# Fitting a minibinder to a Bradymonadales guanylyltransferase

A glutamate projects from a helix of the target, a probable molybdenum cofactor guanylyltransferase from Bradymonadales, with a tryptophan and an arginine nearby. An 81-residue minibinder was modelled against this surface. All structures and outcomes here were computed, not measured.

Target: MAGQPHSARLALEDAGRSDSSGQKRRSAALRAGGRLAHALSERVGYVLAGGQARRLGEDKARAQLVGGVTLLAWVTERLSPAVASWTAVGAKAGEYEDLGVRTIGDRWPGQGPLGGIATAAIDRGRGWFFVTSCDAVWARAAWVEQLWEARRSPAVVFEHQGRLEPLFGWYRAELAPDLEAAMEGGQRSVWRFLEAVGARRLDAPGEWESGQGINDPQALARARAKAQKILRGDR

Starting binder: SRERARRGLPQARAVAARAMAGEASVPEVNRFLERVGRENGLEREFAAHRANAESQGFEPREVGIIMLIFASQQLWIVANR

Folding the sequences together gives this model.
């Protein structure tokens, strides 16, 4: 690792973002189309589906929210306008492919979400990736887009009421060596990791509510009732 | 075929997003589902899944959204076999 900090490489990649200029509008329309397609393909998402909800007595990602729709399917479908593809981080490779989502196995099983993020970073290889949990059932695609537009190396997350929201944010895959070193050194706190690497903090929107924390039957029942309202188009 | 499923997957996700926002009518959703089911050989799977949702008493708009999410899952599976 001597001689080349990861932040310097990430800064160079950030400087490469550009939209069309005004004096090239007609010609730029054809080039911007290709640039927009590349920008969309860069929006690669990972959903952390590992972890047991002991009080639920089942795999949380497969818990049904409404009409046979799992938490995993609900979250990924609601956020898909802002994310071009999804990979789940589960207990083992292939675990959720019967549900229509590519799945990789967490390289640090049972060690919390930082290991899942590290696993995603290694799988991504280079570039930006989005991280959410499978229980972020109230998150909105517009918030993913807001963080995307505010992206700055090496990561961007919301801050809400003085606390980071680390499981809803964009990360650079080039963080993988730092994530691996943190896991090997015993770090398990995502917010401490984000502080250490200088992640950007964006004020959460005023209506912020991720829904994360569906860990018992009462929380699941409340989520089910609210999901029914959303299907009806209320509020 | 894999090619048709690959084309249909982003369409299903777009229609699902609009339907969840209240911006797609039940007839529009049903015509889309009928077309992609036929194009991808999924008519039997879609009919069974719809019947199951209807038997649980979901309203037509709710059934449509449930079906769009199911369609996305099935199209992904076909595209990646």
């Amino acid at each position: 690792m001597a001689g080349q900090p990861h932040s310097a490489r990430l800064a160079l990649e950030d400087a490469g973002r550009s939209d069309s200029s005004g004096q090239k509008r007609r010609s730029a329309a054809l080039r911007a189309g290709g640039r927009l397609a590349h920008a969309l393909s860069e929006r690669v998402g990972y959903v952390l589906a590992g972890g047991q909800a002991r009080r639920l007595g089942e795999d949380k990602a497969r818990a049904q929210l409404v009409g046979g729709v799992t938490l995993l399917a609900w979250v990924t479908e609601r956020l898909s306008p802002a994310v071009a593809s999804w990979t789940a981080v589960g207990a083992k490779a292939g675990e959720y492919e019967d549900l229509g989502v590519r799945t990789i196995g967490d390289r640090w099983p049972g060690q919390g979400p930082l290991g899942g993020i590290a696993t995603a970073a290694i799988d991504r290889g280079r570039g930006w990736f989005f991280v959410t949990s499978c229980d972020a059932v109230w998150a909105r695609a517009a918030w993913v887009e807001q963080l995307w537009e505010a992206r700055r190396s090496p990561a961007v997350v919301f801050e809400h009421q003085g606390r980071l929201e680390p499981l809803f944010g964009w990360y650079r895959a080039e963080l993988a060596p730092d994530l691996e070193a943190a896991m090997e050194g015993g770090q398990r706190s995502v917010w401490r990791f984000l502080e250490a690497v200088g992640a950007r903090r964006l004020d959460a929107p005023g209506e912020w509510e991720s829904g994360q924390g569906i860990n018992d039957p009462q929380a699941l029942a409340r989520a089910r009732a609210k999901a029914q309202k959303i299907l009806r188009g209320d509020r | 075929s894999r090619e048709r499923a690959r084309r249909g997957l982003p369409q299903a996700r777009a229609v699902a997003a609009r339907a969840m926002a209240g911006e797609a009518s039940v007839p529009e959703v049903n015509r889309f589902l009928e077309r992609v089911g036929r194009e991808n050989g999924l008519e039997r799977e879609f009919a069974a899944h719809r019947a199951n949702a209807e038997s649980q008493g979901f309203e037509p708009r709710e059934v449509g959204i449930i079906m769009l999410i199911f369609a996305s899952q099935q199209l992904w599976i076909v595209a990646n076999r």

Each mutant was made from, and compared with, the best design so far, called the working design. Swapped residues always belong to the binder, and their contact partners to the target.

## p.Arg13Met + p.Ala17Pro + p.Phe58Thr

Should these swaps be adopted, the model indicated, the target would be held more weakly. In helix 1, Met13 hydrogen-bonded to Ser80 through backbone, while Pro17 kept alanine's contact with Pro81. Loop residue 58 lost its packing on Val66 and Gly67, and the pose shifted. Lost aromatic surface or a proline-strained helix may have been responsible.

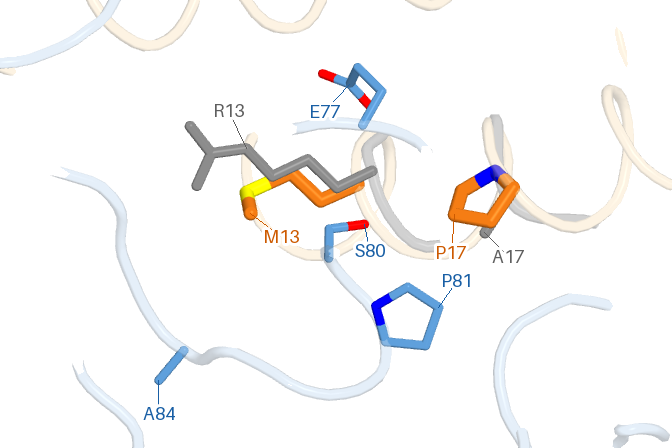
p.Arg13Met and p.Ala17Pro near target Glu77, Ser80 and Pro81, with old side chains gray, new ones orange and target residues blue. Here and below, any dashes link polar atoms that lie close in one sampled model; some don't hold up in repeat predictions, and the text doesn't count them.

## p.Phe58Tyr + p.Arg61Leu + p.Glu62Arg

Predicted binding after these swaps was weaker. Tyr58 kept Gly67 but lost Val66. In helix 4, Leu61 could not replace arginine's hydrogen bond to the Leu231 backbone, although Arg62 still packed on Leu231. The pose moved, and binder Arg13 gained a salt bridge to Glu77, evidently insufficient compensation.

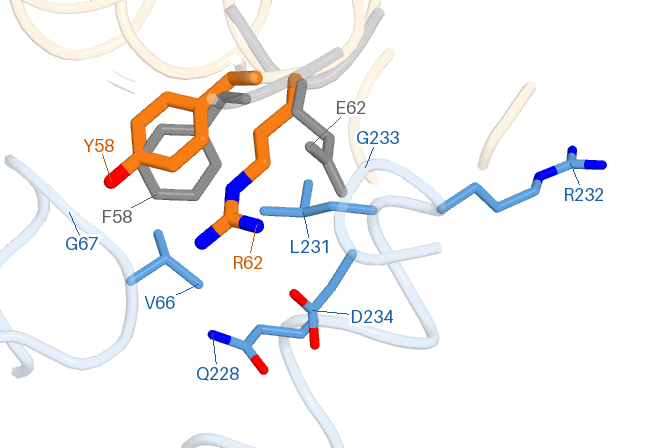
p.Glu62Arg and p.Phe58Tyr with target Val66, Gly67, Leu231 and Arg232.

## p.Arg61Ile + p.Ile69Leu

This variant was computed to be a far weaker binder than the working design. Leu69, in helix 4, packed on target Val69 and Glu77 as isoleucine had, but Ile61 only grazed Leu231 and the pose shifted. The lost backbone hydrogen bond was again a suspect, though never tested alone.

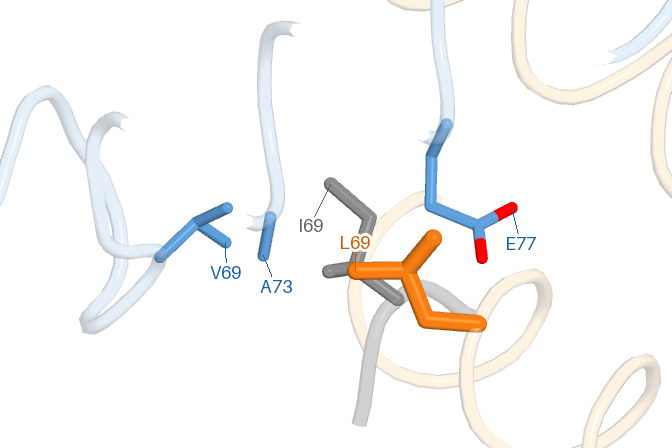
p.Ile69Leu beside target Val69, Ala73 and Glu77.

## p.Ile65Tyr

There was reason to expect that p.Ile65Tyr strengthened binding. Isoleucine in helix 4 had packed on Leu231; tyrosine also reached Trp74, plausibly covering more nonpolar surface. Elsewhere in the binder, Arg13 paired with Glu77 and Met20 gained Ile230 and Leu231, while Ser72 lost its hydrogen bond to Glu77. This became the working design.

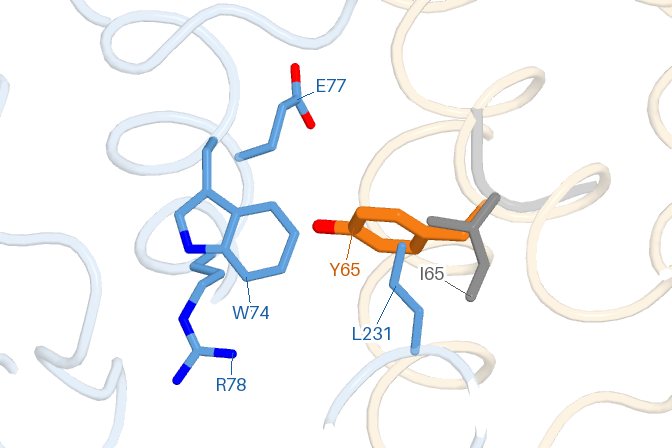
p.Ile65Tyr among target Trp74, Glu77, Arg78 and Leu231.

## p.Arg13Gln + p.Met20Ile + p.Ile77Ala

With these swaps, the modelled hold on the target was far weaker. Neutral Gln13 gave up the salt bridge to Glu77, Ile20 in helix 1 lost methionine's contact with Arg78, and Ala77 in helix 4 no longer packed on Asp98. Any of these losses could have contributed.

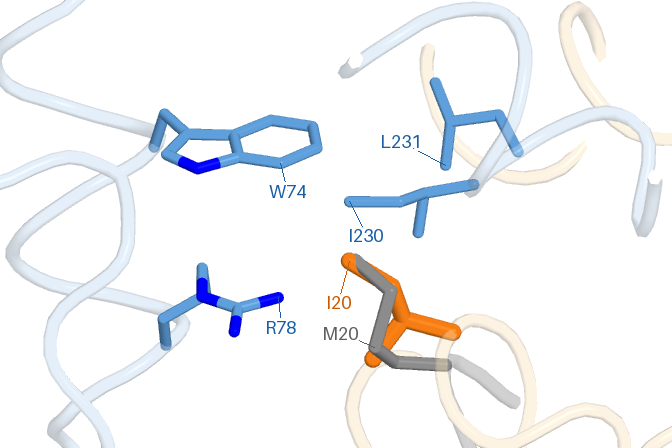
p.Met20Ile with target Trp74, Arg78, Ile230 and Leu231.

## p.Ala16Leu + p.Phe70Ile

Binding after this pair was predicted to be stronger, and both swaps were carried forward. Neither original residue had a steady target contact. Leu16, in helix 1, now lay against Glu77, whose methylene groups offer nonpolar surface, while Ile70 in helix 4 brushed Gly67 and Val69. Binder Met20 traded Trp74, Ile230 and Leu231 for Pro81.

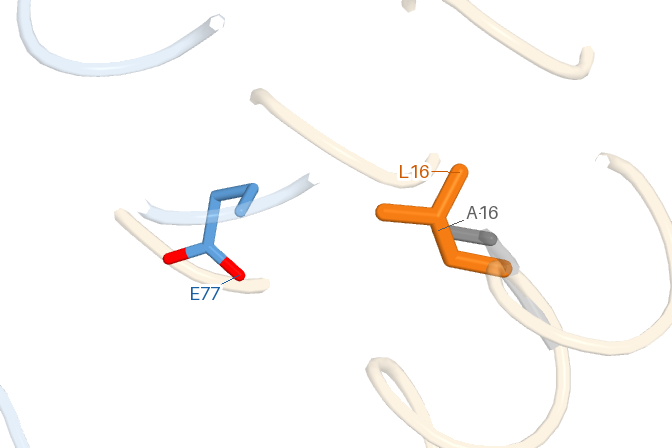
p.Ala16Leu beside target Glu77.

## p.Met20Trp + p.Asn52Arg

This mutant was a weaker predicted binder than the working design. Trp20 packed on Trp74 and Leu231 instead of Arg78 and Pro81, and binder Tyr65 lost a hydrogen bond it had been making to Arg78. In helix 3, Arg52 dropped asparagine's faint contact with Gly67 and Gly68.

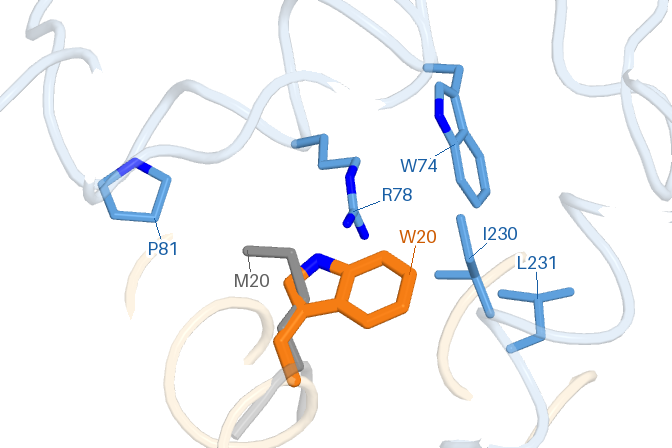
p.Met20Trp among target Trp74, Arg78, Pro81 and Leu231.

## p.Ile66Asn

The calculation gave reason to expect far weaker binding from p.Ile66Asn. Isoleucine in helix 4 had packed on Gly67 and Leu231, whereas asparagine met only Val69. The binder's Ala17 also left Pro81, and its Tyr65 lost the Arg78 bond. A polar amide probably suited this nonpolar spot poorly.

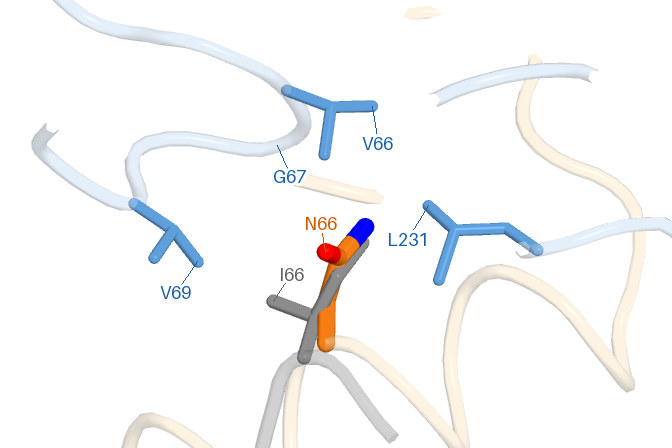
p.Ile66Asn with target Val66, Gly67, Val69 and Leu231.

## p.Glu62Val

Were p.Glu62Val adopted, the target would be held more weakly, according to the model. Glutamate had packed on Leu231 and Arg232 and formed a salt bridge with the latter. Valine kept only Leu231, and binder Ile66 lost that residue. Charge and reach both seemed useful here.

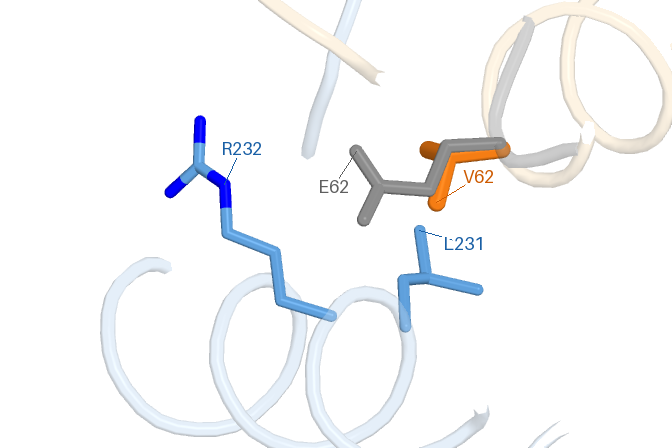
p.Glu62Val beside target Leu231 and Arg232.

## p.Met20Trp + p.Ala21Glu + p.Gln73Lys

Computed binding after these swaps was about the same, so none was retained. In helix 4, Gln73 had packed on Ala73 and Leu99 and hydrogen-bonded to the latter's backbone. Lysine exchanged Leu99 for Gly100 and Val101, a hydrogen bond to Thr76 and a salt bridge to Glu77.

In helix 1, Glu21 scarcely met Arg9, and Trp20 again favored Trp74 and Leu231. The pose shifted, costing binder Leu16 and Ala17 their packing and Tyr65 its hydrogen bond. Gains and losses may have cancelled.

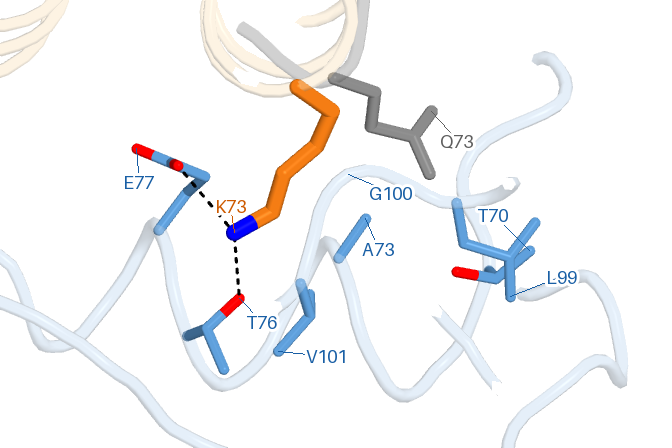
p.Gln73Lys among target Thr76, Glu77, Leu99, Gly100 and Val101.

## p.Leu16Tyr

The p.Leu16Tyr variant was modelled as a weaker binder. Tyrosine only skimmed Glu77 and Arg78, where leucine had packed on Glu77. Binder Ala17 and Met20 both lost Pro81, and Met20 lost Arg78, suggesting that the ring unseated helix 1.

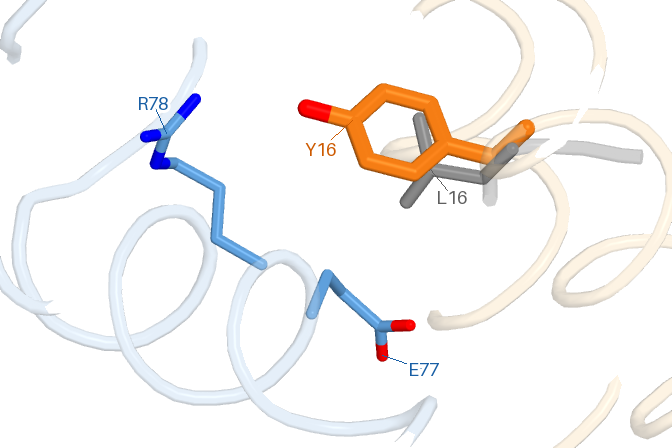
p.Leu16Tyr near target Glu77 and Arg78.

## p.Leu16Val

There was reason to expect that p.Leu16Val made binding far weaker. Valine hardly reached Glu77, while binder Met20 lost Pro81, Ser72 lost Glu77 and Tyr65 lost its Arg78 bond. Being hydrophobic was apparently not enough, as valine is shorter than leucine and less comfortable in a helix.

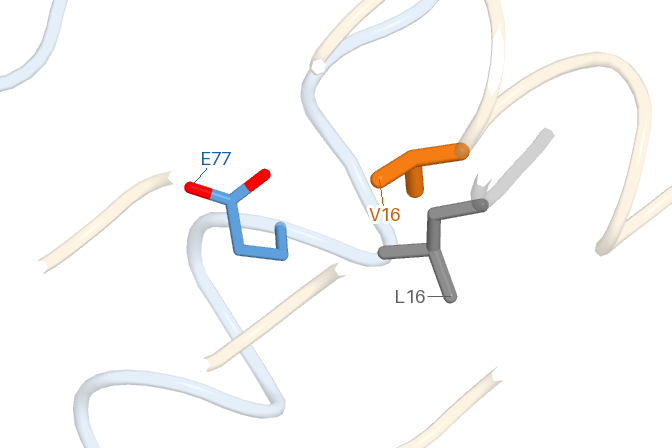
p.Leu16Val near target Glu77.

## p.Gly8Ala + p.Met20Trp + p.Asn52Arg

Adopting these swaps was predicted to loosen the hold on the target. Position 8 in helix 1 had no steady contact before or after, and Arg52 again made none. Trp20 left Arg78 and Pro81 for Trp74, Ile230 and Leu231, and binder Tyr65 once more lost its hydrogen bond.

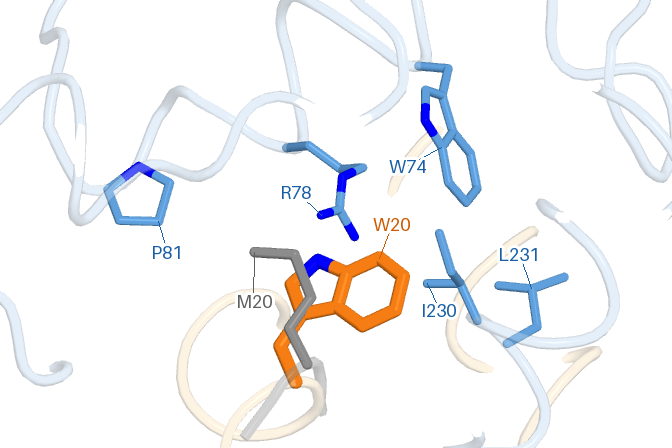
p.Met20Trp with target Trp74, Arg78, Ile230 and Leu231.

## p.Asn52Thr

Predicted binding after p.Asn52Thr was essentially unchanged, and asparagine stayed. The light touch on Gly67 and Gly68 vanished, while binder Gln56 gained a hydrogen bond to the Gly67 backbone. Position 52 appeared peripheral.

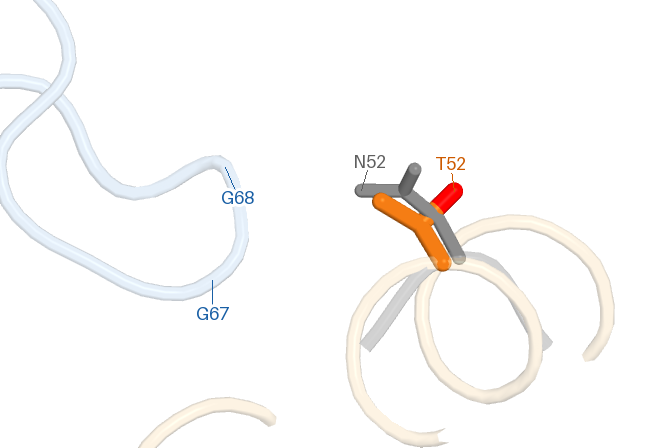
p.Asn52Thr near target Gly67 and Gly68.

## p.Met20Trp + p.Tyr65Ile + p.Gln73Lys

This variant was a stronger predicted binder and became the working design. Trp20 now kept methionine's partners, Arg78 and Pro81, added Trp74 and Leu231, and hydrogen-bonded to the Glu77 backbone. Ile65 retained Leu231 but surrendered Trp74 and the Arg78 bond. Lys73 again replaced the Leu99 contacts with bonds to Thr76 and Glu77.

Every earlier Trp20 mutant had contained Tyr65, and none had improved. The two rings probably competed for the space around Trp74, although no swap here was isolated in this background.

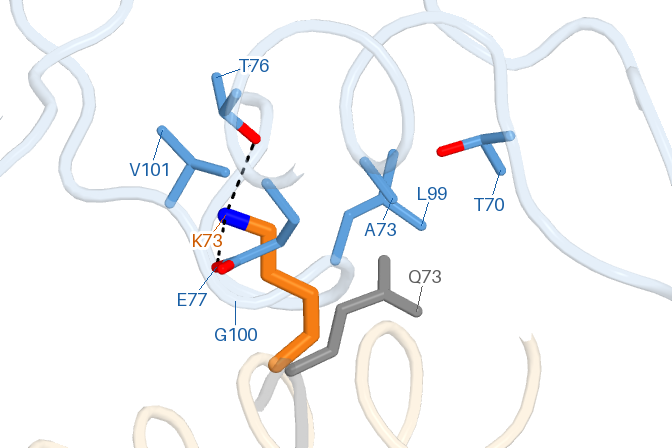
p.Gln73Lys with target Ala73, Thr76, Glu77, Gly100 and Val101.

## p.Arg13Asn + p.Trp20Gln

The model gave reason to expect weaker binding from this pair. Asn13 lost the Glu77 salt bridge and barely reached Ser80, while Gln20 kept none of tryptophan's contacts. Binder Leu16 and Ala17 also came away, suggesting that helix 1 had lost its footing, despite a renewed salt bridge from binder Glu62 to Arg232.

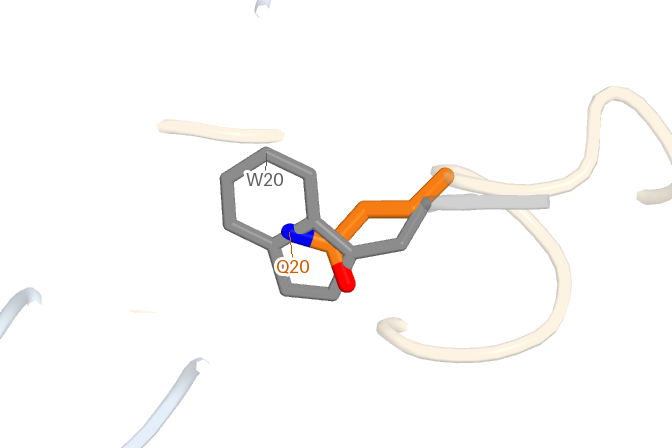
p.Trp20Gln, with no target residue close enough to be drawn.

## p.Ile77Val

Should p.Ile77Val be adopted, the target would be held about equally tightly in the model. Isoleucine had packed on Gly100; valine only brushed it, along with Glu97 and Asp98. That packing seemed to matter little, and isoleucine stayed.

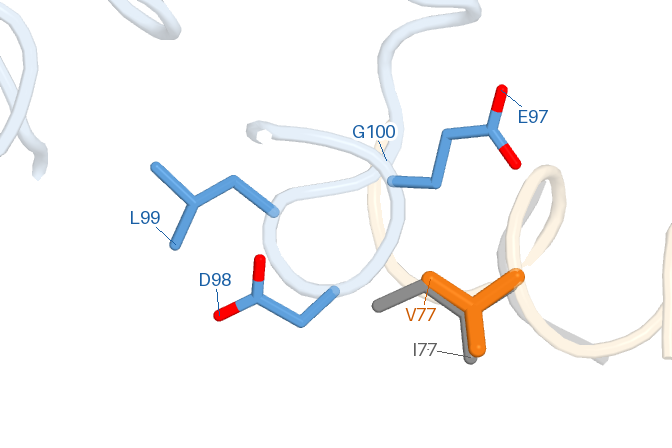
p.Ile77Val near target Glu97, Asp98 and Gly100.

## p.Leu16Asp

Computed binding after p.Leu16Asp was weaker. Aspartate replaced leucine's packing with a negative charge close to Glu77, probably repelling it. Binder Arg13 lost its salt bridge to that glutamate and Trp20 its backbone hydrogen bond, which new contacts elsewhere did not offset.

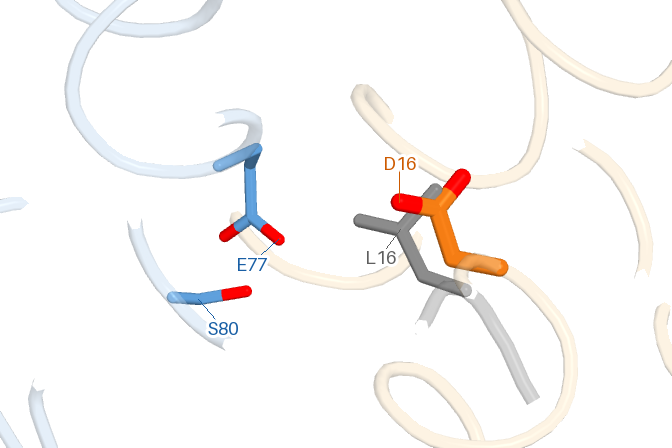
p.Leu16Asp near target Glu77 and Ser80.

## The final design

The best design carried p.Ala16Leu + p.Met20Trp + p.Phe70Ile + p.Gln73Lys, with position 65 back at isoleucine. It had a confidently modelled interface and was predicted to bind far better than the start.

Final binder: SRERARRGLPQARAVLARAWAGEASVPEVNRFLERVGRENGLEREFAAHRANAESQGFEPREVGIIMLIIASKQLWIVANR

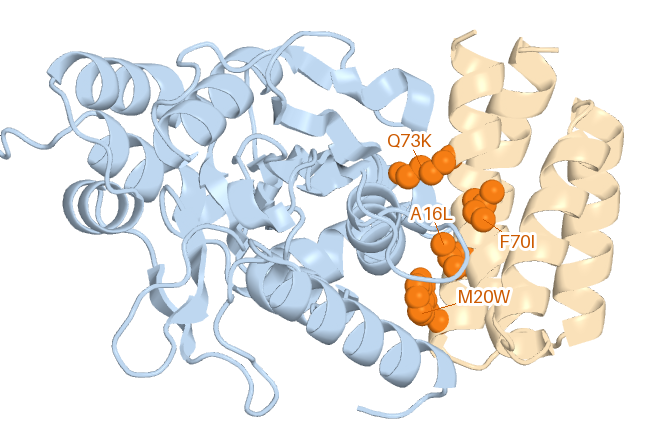
The final complex, with the target pale blue, the binder pale orange and side chains that differ from the start as orange spheres.

## What this target wants

The predictions favored surrounding target Glu77 with positive charge from binder Arg13 and Lys73 and with packing from Leu16 and Ile69. At position 16, leucine outperformed shorter, aromatic and acidic replacements.

They also favored one large ring against target Trp74, best supplied by binder Trp20 with isoleucine at 65. Around target Leu231 and Arg232, the preferred binder residues were a hydrogen-bond donor at 61, glutamate at 62 and hydrophobic Ile66, with Phe58 nearby. Binder Trp76 covered the target's Glu97 to Arg102 stretch but was never varied.

The predictions argued against polar residues at binder position 66, negative charge beside target Glu77, and pairing Trp20 with Tyr65. Modest changes at binder positions 52 and 77 made little difference.